The target is a HEAT repeat domain-containing protein from Pseudomonadota, possibly just one domain of it: MSTLGEILDQLHDRAQVYQILAESGDLVLMSRLDQIAVETEADVREIALGAVRAFTASADAEAWVRLIGRIQDSQSPAGACLGEMITWSMKQ

Our starting binder is a nanobody: QVQLVESGGGLVQAGGSLRLSCAASGSTGFFYLMGWYRQAPGKQRELVATISDSGSTKYADSVKGRFTISRDNAKNTVYLQMNSLKPEDTAVYYCRHTAVSLPGVSTYWGQGTQVTVSS

The predicted pose of the binder on its target:
């Protein structure tokens, strides 16, 4: 099972971000990240890291419990973690 | 609503220096890419430099080594230090702020500040 620290280490290049999300099967989120990267002229890694930072700085206990539950229930823990953090951050 | 306040422009002799500032207020969402663009008379607006909220930078080739972008996250302010200025750098310089939130990407522009470099 990947920890948050291990997931952050994996975000060192763009292919890792897409591979992590692809393993989770979240093709809608991958497509959305591509669009955001085009619109911002930014690397998808920076967008993903921004979402992770926003989650870790501001998420409440309910959000953390939901994240942990998704990780524990997933065959792709890194993908579930990253996907949930990005989704949460977009809703804020 | 995000509001951007630019300052620091003016008239300078070739070889001189200027420092532009852009203070942002009212930011919402996550991931904040800030940067500077410029537009010379009769030309399209072009990228000069960007900086992410993590400090990653990108520069146009024409300004590398002469311009430095920096950021003070506590003040939500970005700076552009422009050294070794050339007449070709004469333009209106615009601050750009980009943030990601629902329903999507929001982009904001400053009013522009004139930089004039005389021979």
């Amino acid at each position: 099972m990947s920890t948050l620290g291990e997931i952050l280490d994996q975000l060192h290049d763009r292919a890792q971000v897409y591979q992590i999300l692809a393993e989770s099967g979240d093709l809608v989120l991958m497509s959305r990240l591509d669009q955001i990267a085009v619109e911002t002229e930014a690397d998808v890694r920076e967008i993903a890291l921004g979402a992770v930072r926003a989650f870790t700085a501001s998420a409440d206990a309910e959000a953390w419990v939901r994240l942990i539950g998704r990780i524990q229930d997933s065959q792709s823990p890194a993908g579930a973690c990253l996907g949930e953090m990005i989704t949460w951050s977009m809703k804020q | 609503q995000v509001q951007l306040v630019e300052s620091g422009g003016g008239l300078v002799q070739a070889g001189g220096s200027l420092r532009l500032s852009c203070a942002a207020s009212g930011s919402t969402g996550f991931f904040y890419l800030m940067g500077w663009y410029r537009q010379a008379p009769g030309k399209q607006r072009e990228l000069v430099a960007t900086i992410s909220d993590s400090g990653s930078t990108k520069y146009a080739d024409s300004v590398k080594g002469r311009f430095t972008i920096s950021r003070d996250n506590a003040k939500n302010t970005v700076y552009l230090q422009m050294n070794s200025l050339k007449p070709e750098d004469t333009a209106v310089y615009y601050c750009r702020h980009t943030a990601v939130s629902l329903p999507g990407v929001s982009t904001y522009w400053g009013q522009g500040t004139q930089v004039t470099v005389s021979s």

The site is mostly helical. The target offers a nonpolar patch around Ile47, Gly50, Ala51 and Met90, which meets the binder's CDR1. Its charged Glu46 and Arg53 face CDR2, while Ile36, Glu39, Thr40, Glu41 and Lys91 meet CDR3. We number each chain sequentially, without an antibody scheme. All structures and binding effects here are computed estimates that experiments would have to confirm.

Substitutions are always in the binder, and each mutant is compared with its parent, the best design so far.

We begin with leucine 33 to isoleucine and leucine 102 to arginine. Leu33 grazes the target's Thr40 and Ala42; Leu102 rests against Met90 and Lys91, with a backbone hydrogen bond to Met90. The predicted binding call is a gain, and this becomes the parent. Ile33 settles against Ala42, while Arg102 trades the old contacts for a hydrogen bond to Lys91's backbone. Either could be responsible.

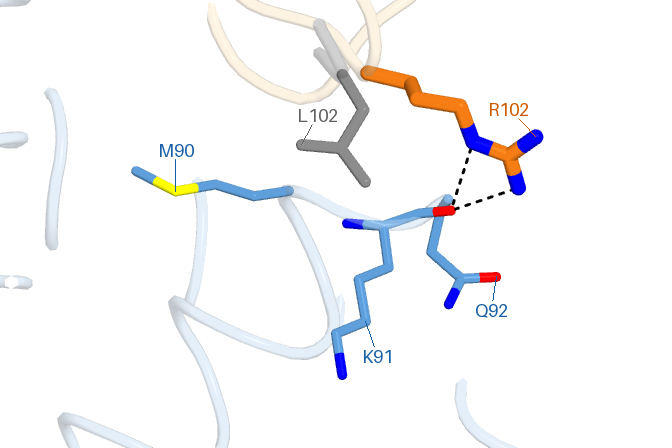
Leucine 102 to arginine near Met90, Lys91 and Gln92, with the old side chain gray, the new one orange and target residues blue. Each close-up shows one of several predicted models, with close polar atoms joined by dashes; the text goes by what most predictions agree on, which may be fewer bonds.

Next come phenylalanine 30 to leucine and phenylalanine 31 to lysine. Phe30 covers the target's Ile47, Gly50, Ala51, Ser89 and Met90; Phe31 covers Ala42, Glu46 and Ile47. If these go ahead, the parent is expected to be the far better binder. The mutant cannot be placed reliably, perhaps because it gives up both rings over the nonpolar patch.

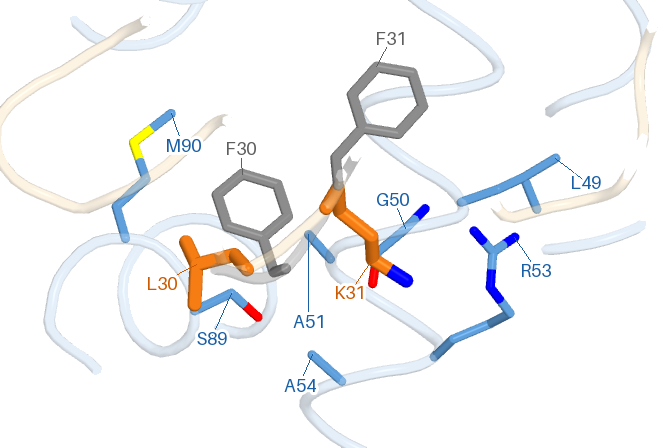
Phenylalanine 30 to leucine and phenylalanine 31 to lysine, laid onto the parent's pose near target Gly50, Ala51 and Met90.

Now take lysine 58 to arginine, in CDR2, where the lysine hydrogen-bonds to the backbone of the target's Glu41. The computed outcome for engagement is essentially no change, so the parent stays. Arg58 only brushes Glu41, suggesting that the bond contributes little.

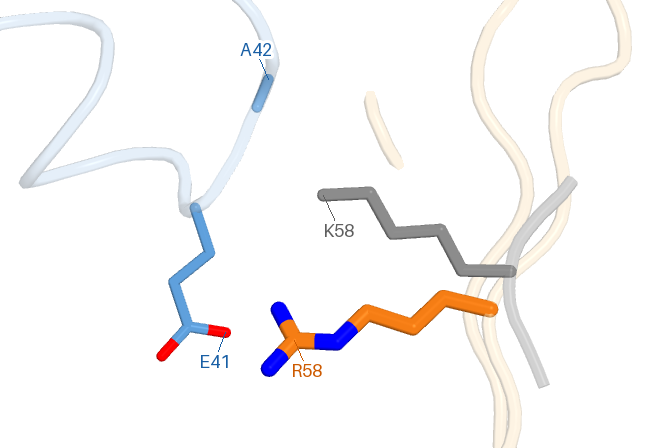
Lysine 58 to arginine beside target Glu41 and Ala42.

Then we have phenylalanine 30 to tryptophan, on the nonpolar patch, and serine 52 to threonine, where the serine now just skims the target's Glu46. With these, predicted binding improves greatly, and we carry both forward. Trp30 keeps the old contacts, reaches Ile36 and hydrogen-bonds to Ser89's backbone, while Thr52 leans on Glu46. Tryptophan's larger ring and its NH donor plausibly help, though threonine may share the credit.

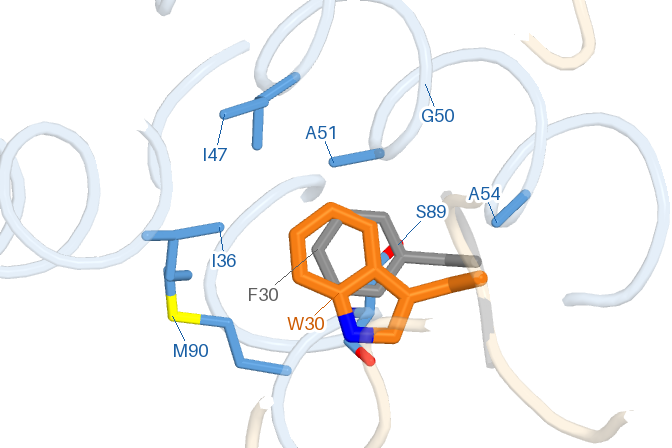
Phenylalanine 30 to tryptophan among target Ile36, Ile47, Gly50, Ala51, Ser89 and Met90.

Consider valine 105 to leucine, in CDR3, where the valine sits against the target's Glu39 and Thr40. The modelled binding call is a large loss. Leu105 touches the same residues, but Thr40 loses the binder's Thr98 and meets Ile33 instead. The longer side chain may disturb a close fit.

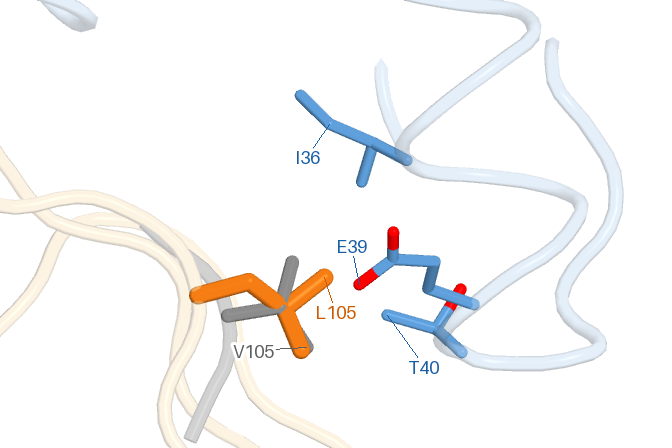
Valine 105 to leucine beside target Ile36, Glu39 and Thr40.

We turn to aspartate 53 to glycine and serine 101 to arginine. Asp53 forms a salt bridge with the target's Arg53, and Ser101 lightly touches Gln92. If we adopt these, the parent is predicted to remain the better binder. Gly53 makes no lasting contact and Arg101 still only grazes Gln92, so the missing charge pair is the likelier cause.

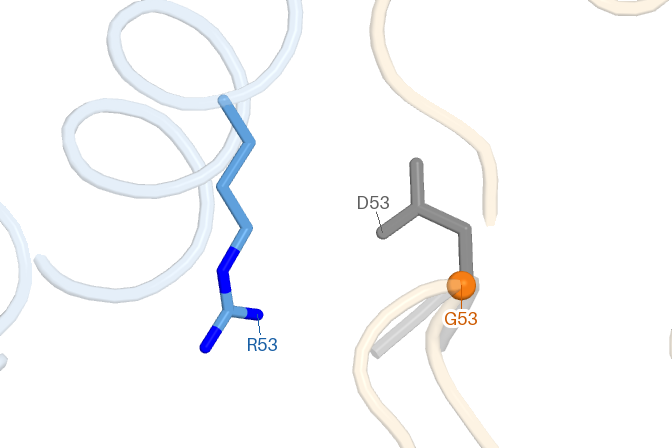
Aspartate 53 to glycine opposite the target's Arg53.

Here are tryptophan 30 to isoleucine and serine 54 to glutamate. Trp30 spans the nonpolar patch and bonds to the target's Ser89; Ser54 skims Glu46 and Arg53. The expected outcome for engagement is a heavy loss. No dependable binding geometry emerges. Isoleucine lacks the ring and its donor, and glutamate might also repel Glu46.

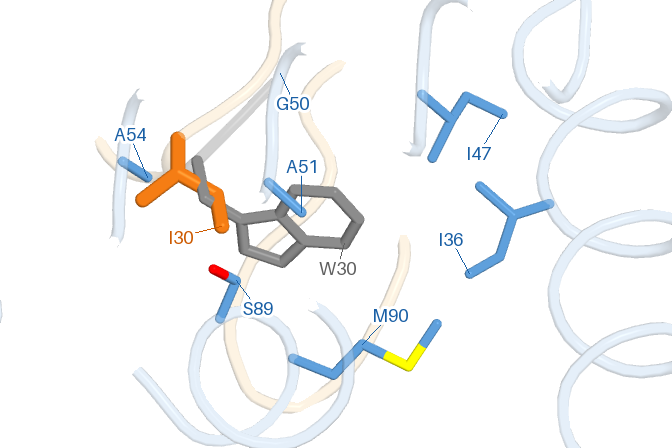
Tryptophan 30 to isoleucine near target Ile47, Ala51, Ser89 and Met90.

Our next mutant is threonine 98 to alanine, at a CDR3 position touching the target's Thr40. With this substitution, modelled binding improves, giving us a new parent. Ala98 still meets Thr40, and the binder's Arg96 now lies against Glu41. A smaller side chain may let the loop sit more snugly.

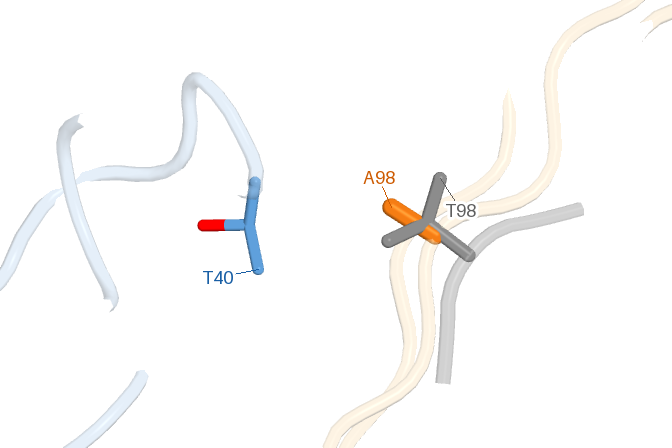
Threonine 98 to alanine against target Thr40.

Staying in CDR3, we try alanine 99 to serine and arginine 102 to phenylalanine. Ala99 has no regular target contact, and Arg102 lies along Lys91. The computed binding call is a gain, and both are kept. Phe102 retains Lys91 and adds a backbone hydrogen bond with Gln92, while the binder's Tyr37 closes against Glu41. Ser99 stays off the target. The ring may suit lysine's hydrocarbon stem, but an indirect effect of serine is possible.

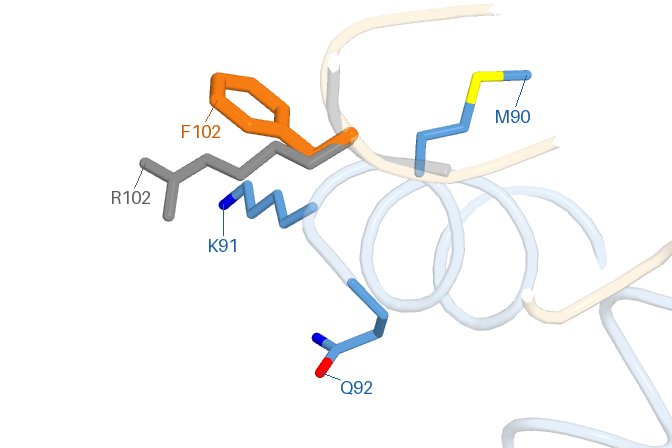
Arginine 102 to phenylalanine beside target Met90, Lys91 and Gln92.

Now comes methionine 34 to arginine, at a CDR1 position with no persistent target contact. If it goes ahead, the parent is predicted to be roughly matched as a binder, so we leave it in place. Arg34 stays clear of the target too, probably explaining the indifference.

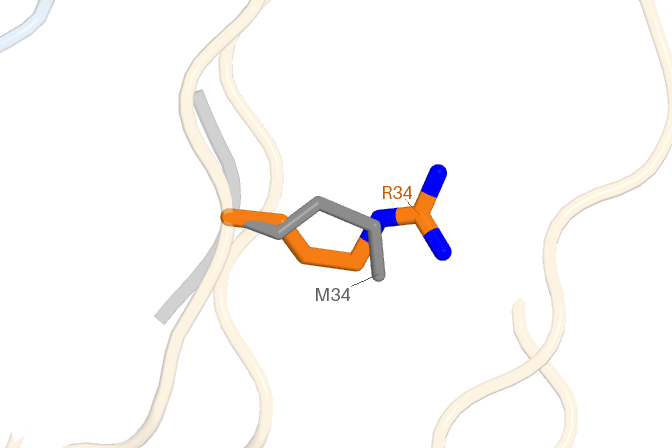
Methionine 34 to arginine, with no target residue close enough to draw.

Next are phenylalanine 31 to leucine and serine 54 to valine. Phe31 touches the target's Ala42, Glu46 and Ile47; Ser54 brushes Glu46 and Arg53. The modelled outcome for engagement is a loss. Leu31 keeps only Ile47, and the binder's Trp30 loses Ile47 while gaining Ala54. Val54 now meets Arg53, and Arg96 forms a salt bridge with Glu41, but these apparently cannot offset the reduced coverage.

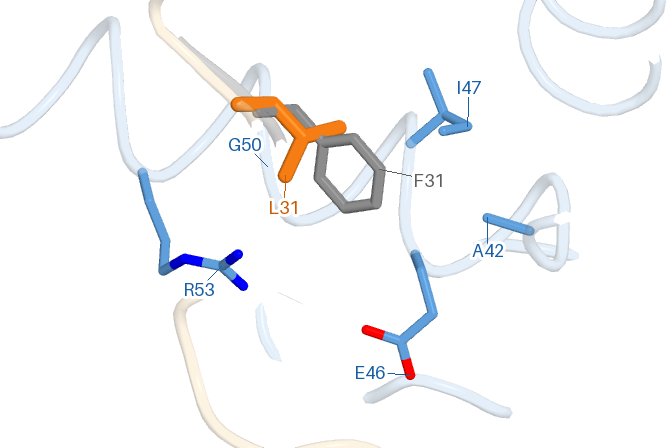
Phenylalanine 31 to leucine near target Ala42, Glu46 and Ile47.

Take isoleucine 33 to phenylalanine with aspartate 53 to leucine. Ile33 nestles against the target's Thr40 and Ala42, and Asp53 pairs with Arg53. With these, predicted binding weakens sharply. The mutant's position on the target is uncertain. Leucine cannot make the salt bridge, and the new ring may be too bulky.

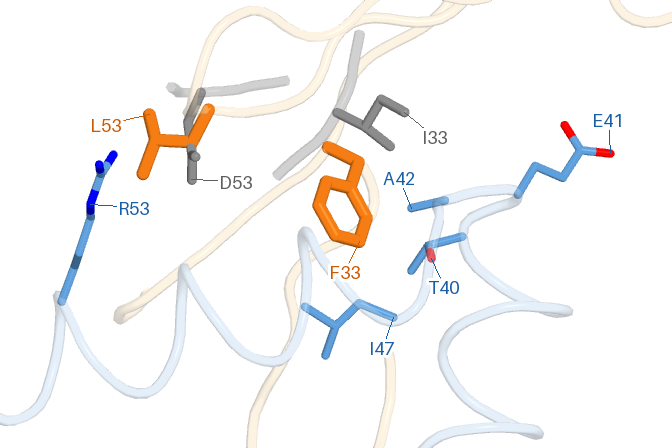
Isoleucine 33 to phenylalanine and aspartate 53 to leucine, near target Thr40, Ala42 and Arg53.

Then we try aspartate 53 to alanine, at that same salt bridge, and phenylalanine 102 to tyrosine, where the old residue meets the target's Lys91 and Gln92. The expected binding call is a loss. Tyr102 preserves both interactions and the binder's Ser54 gains a hydrogen bond to Glu46, but Ala53 loses hold of the target. That again points toward the charge pair.

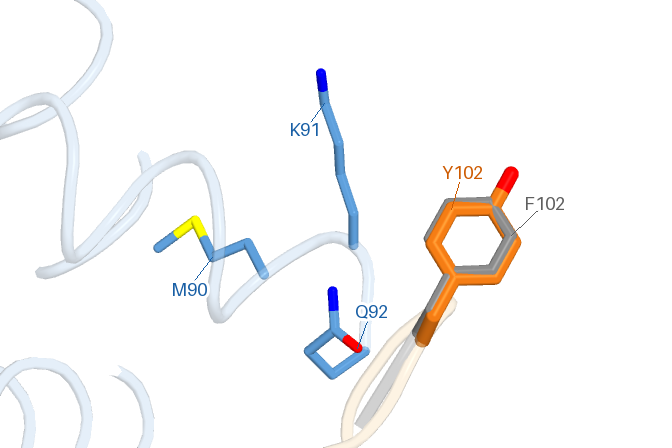
Phenylalanine 102 to tyrosine beside target Met90, Lys91 and Gln92.

Now we combine phenylalanine 31 to leucine with valine 100 to asparagine. Phe31 lies over the target's Ala42, Glu46 and Ile47, and Val100 touches Ile36. If these go ahead, the parent is computed to be much the better binder. No trustworthy placement is found. Leu31 cost less in its earlier pairing, so a polar amide against Ile36 may add to the damage.

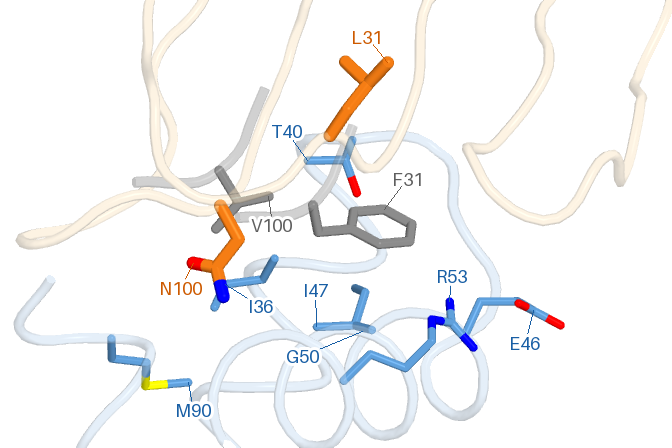
Phenylalanine 31 to leucine and valine 100 to asparagine, near target Ile36, Glu46 and Ile47.

Consider phenylalanine 31 to glutamate and serine 101 to glutamine. The ring sits by the target's Ala42, Glu46 and Ile47, while the serine grazes Gln92. The predicted outcome for engagement is a steep loss. The complex is too uncertain to read contacts from, but an acid probably suits neither the like-charged Glu46 nor the oily Ile47.

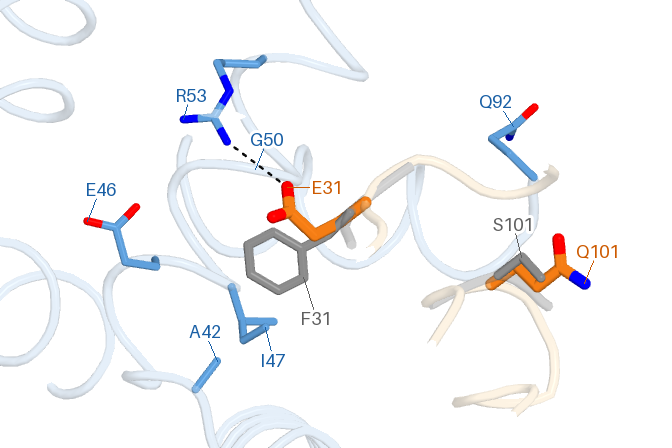
Phenylalanine 31 to glutamate and serine 101 to glutamine, near target Glu46, Ile47 and Gln92.

We move to phenylalanine 31 to valine, on that same surface, and arginine 96 to glutamine. Arg96 hydrogen-bonds to the backbone of the target's Glu39 and Thr40 and rests on Glu41. With these, modelled binding weakens greatly. The mutant finds no convincing orientation. Both replacements are shorter, and glutamine removes a positive charge beside acidic residues, so either could be to blame.

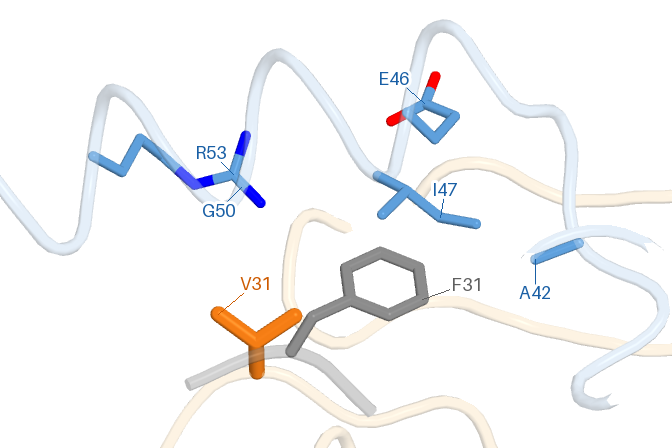
Phenylalanine 31 to valine, laid onto the parent's pose near target Ala42, Glu46 and Ile47.

Here we have tyrosine 32 to valine and phenylalanine 102 to arginine. Tyr32 has no sustained target contact; Phe102 touches Lys91 and shares a backbone bond with Gln92. The computed binding call is about even, and the parent stands. Val32 stays off the target. Arg102 keeps Lys91, but both it and the binder's Trp30 lose Gln92. This tempers the case for phenylalanine, unless valine is compensating.

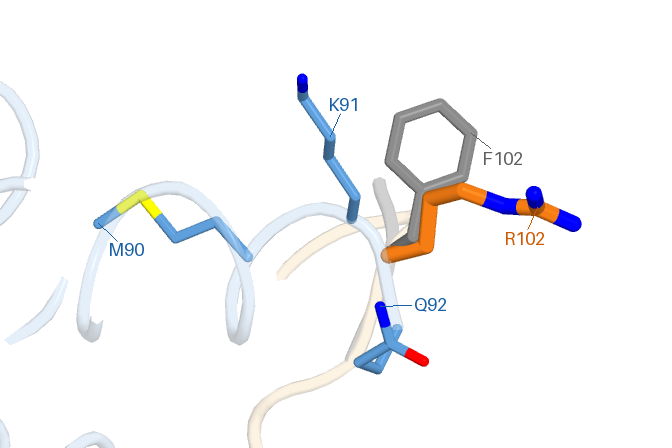
Phenylalanine 102 to arginine beside target Met90, Lys91 and Gln92.

In CDR2, take serine 54 to glycine and serine 56 to alanine. Ser54 skims the target's Glu46 and Arg53, and Ser56 touches and hydrogen-bonds to Glu46. If these go ahead, the parent is expected to be about equalled, so it stays. Gly54 brushes Arg53 and Ala56 still rests on Glu46, suggesting the hydroxyls are dispensable.

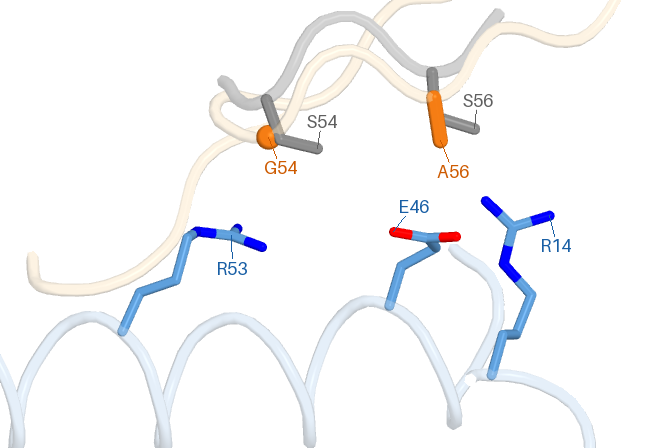
Serine 54 to glycine and serine 56 to alanine, near target Arg14, Glu46 and Arg53.

Now consider isoleucine 33 to lysine, where the isoleucine meets the target's Thr40 and Ala42. The predicted outcome for engagement is a loss. Lys33 keeps Ala42, reaches Glu41 and bonds to its backbone, but leaves Thr40. The binder's Arg96 gains a salt bridge with Glu41 yet loses its bond to Thr40, while Tyr37 stops pressing on Glu41 and Trp30 leaves Gln92. The new polar contacts seem not to repay the disturbed fit.

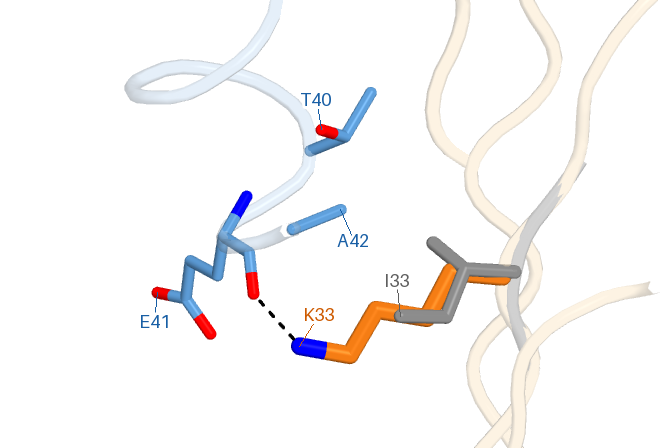
Isoleucine 33 to lysine beside target Thr40, Glu41 and Ala42.

Our best design therefore carries Trp30, Ile33, Thr52, Ala98, Ser99 and Phe102. It is predicted to bind far better than the start, with a confidently modelled interface: QVQLVESGGGLVQAGGSLRLSCAASGSTGWFYIMGWYRQAPGKQRELVATITDSGSTKYADSVKGRFTISRDNAKNTVYLQMNSLKPEDTAVYYCRHASVSFPGVSTYWGQGTQVTVSS

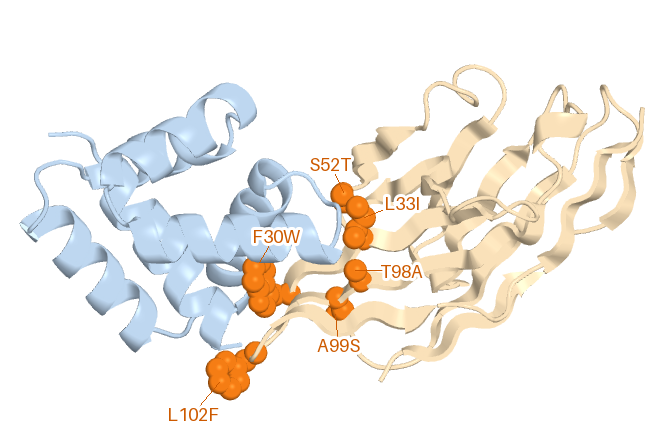
The final complex, target pale blue and binder pale orange, with side chains that differ from the start as orange spheres.

So what does this target want? The predictions favor aromatic rings in CDR1: Trp30 across the target's Ile47, Gly50, Ala51 and Met90, bonding to Ser89's backbone, and Phe31 over Ala42, Glu46 and Ile47. They also favor the binder's Asp53 opposite the target's Arg53. Every mutant that shrinks those rings or removes that acid is predicted to bind worse, although each carries another substitution too.

Along the target's Ile36 to Ala42, the predictions favor compact nonpolar side chains: the binder's Ile33, Ala98, Val100 and Val105, with Arg96 and Tyr37 supplying hydrogen bonds. Phe102 suits the target's Lys91, though arginine may serve, and binder positions 32, 34, 54, 56 and 58 appear to tolerate the replacements seen in the evenly matched mutants. Avoid leucine at 105 and lysine at 33, be wary of charge at 31 or polarity at 100, and distrust a new polar contact that comes at the expense of a close fit.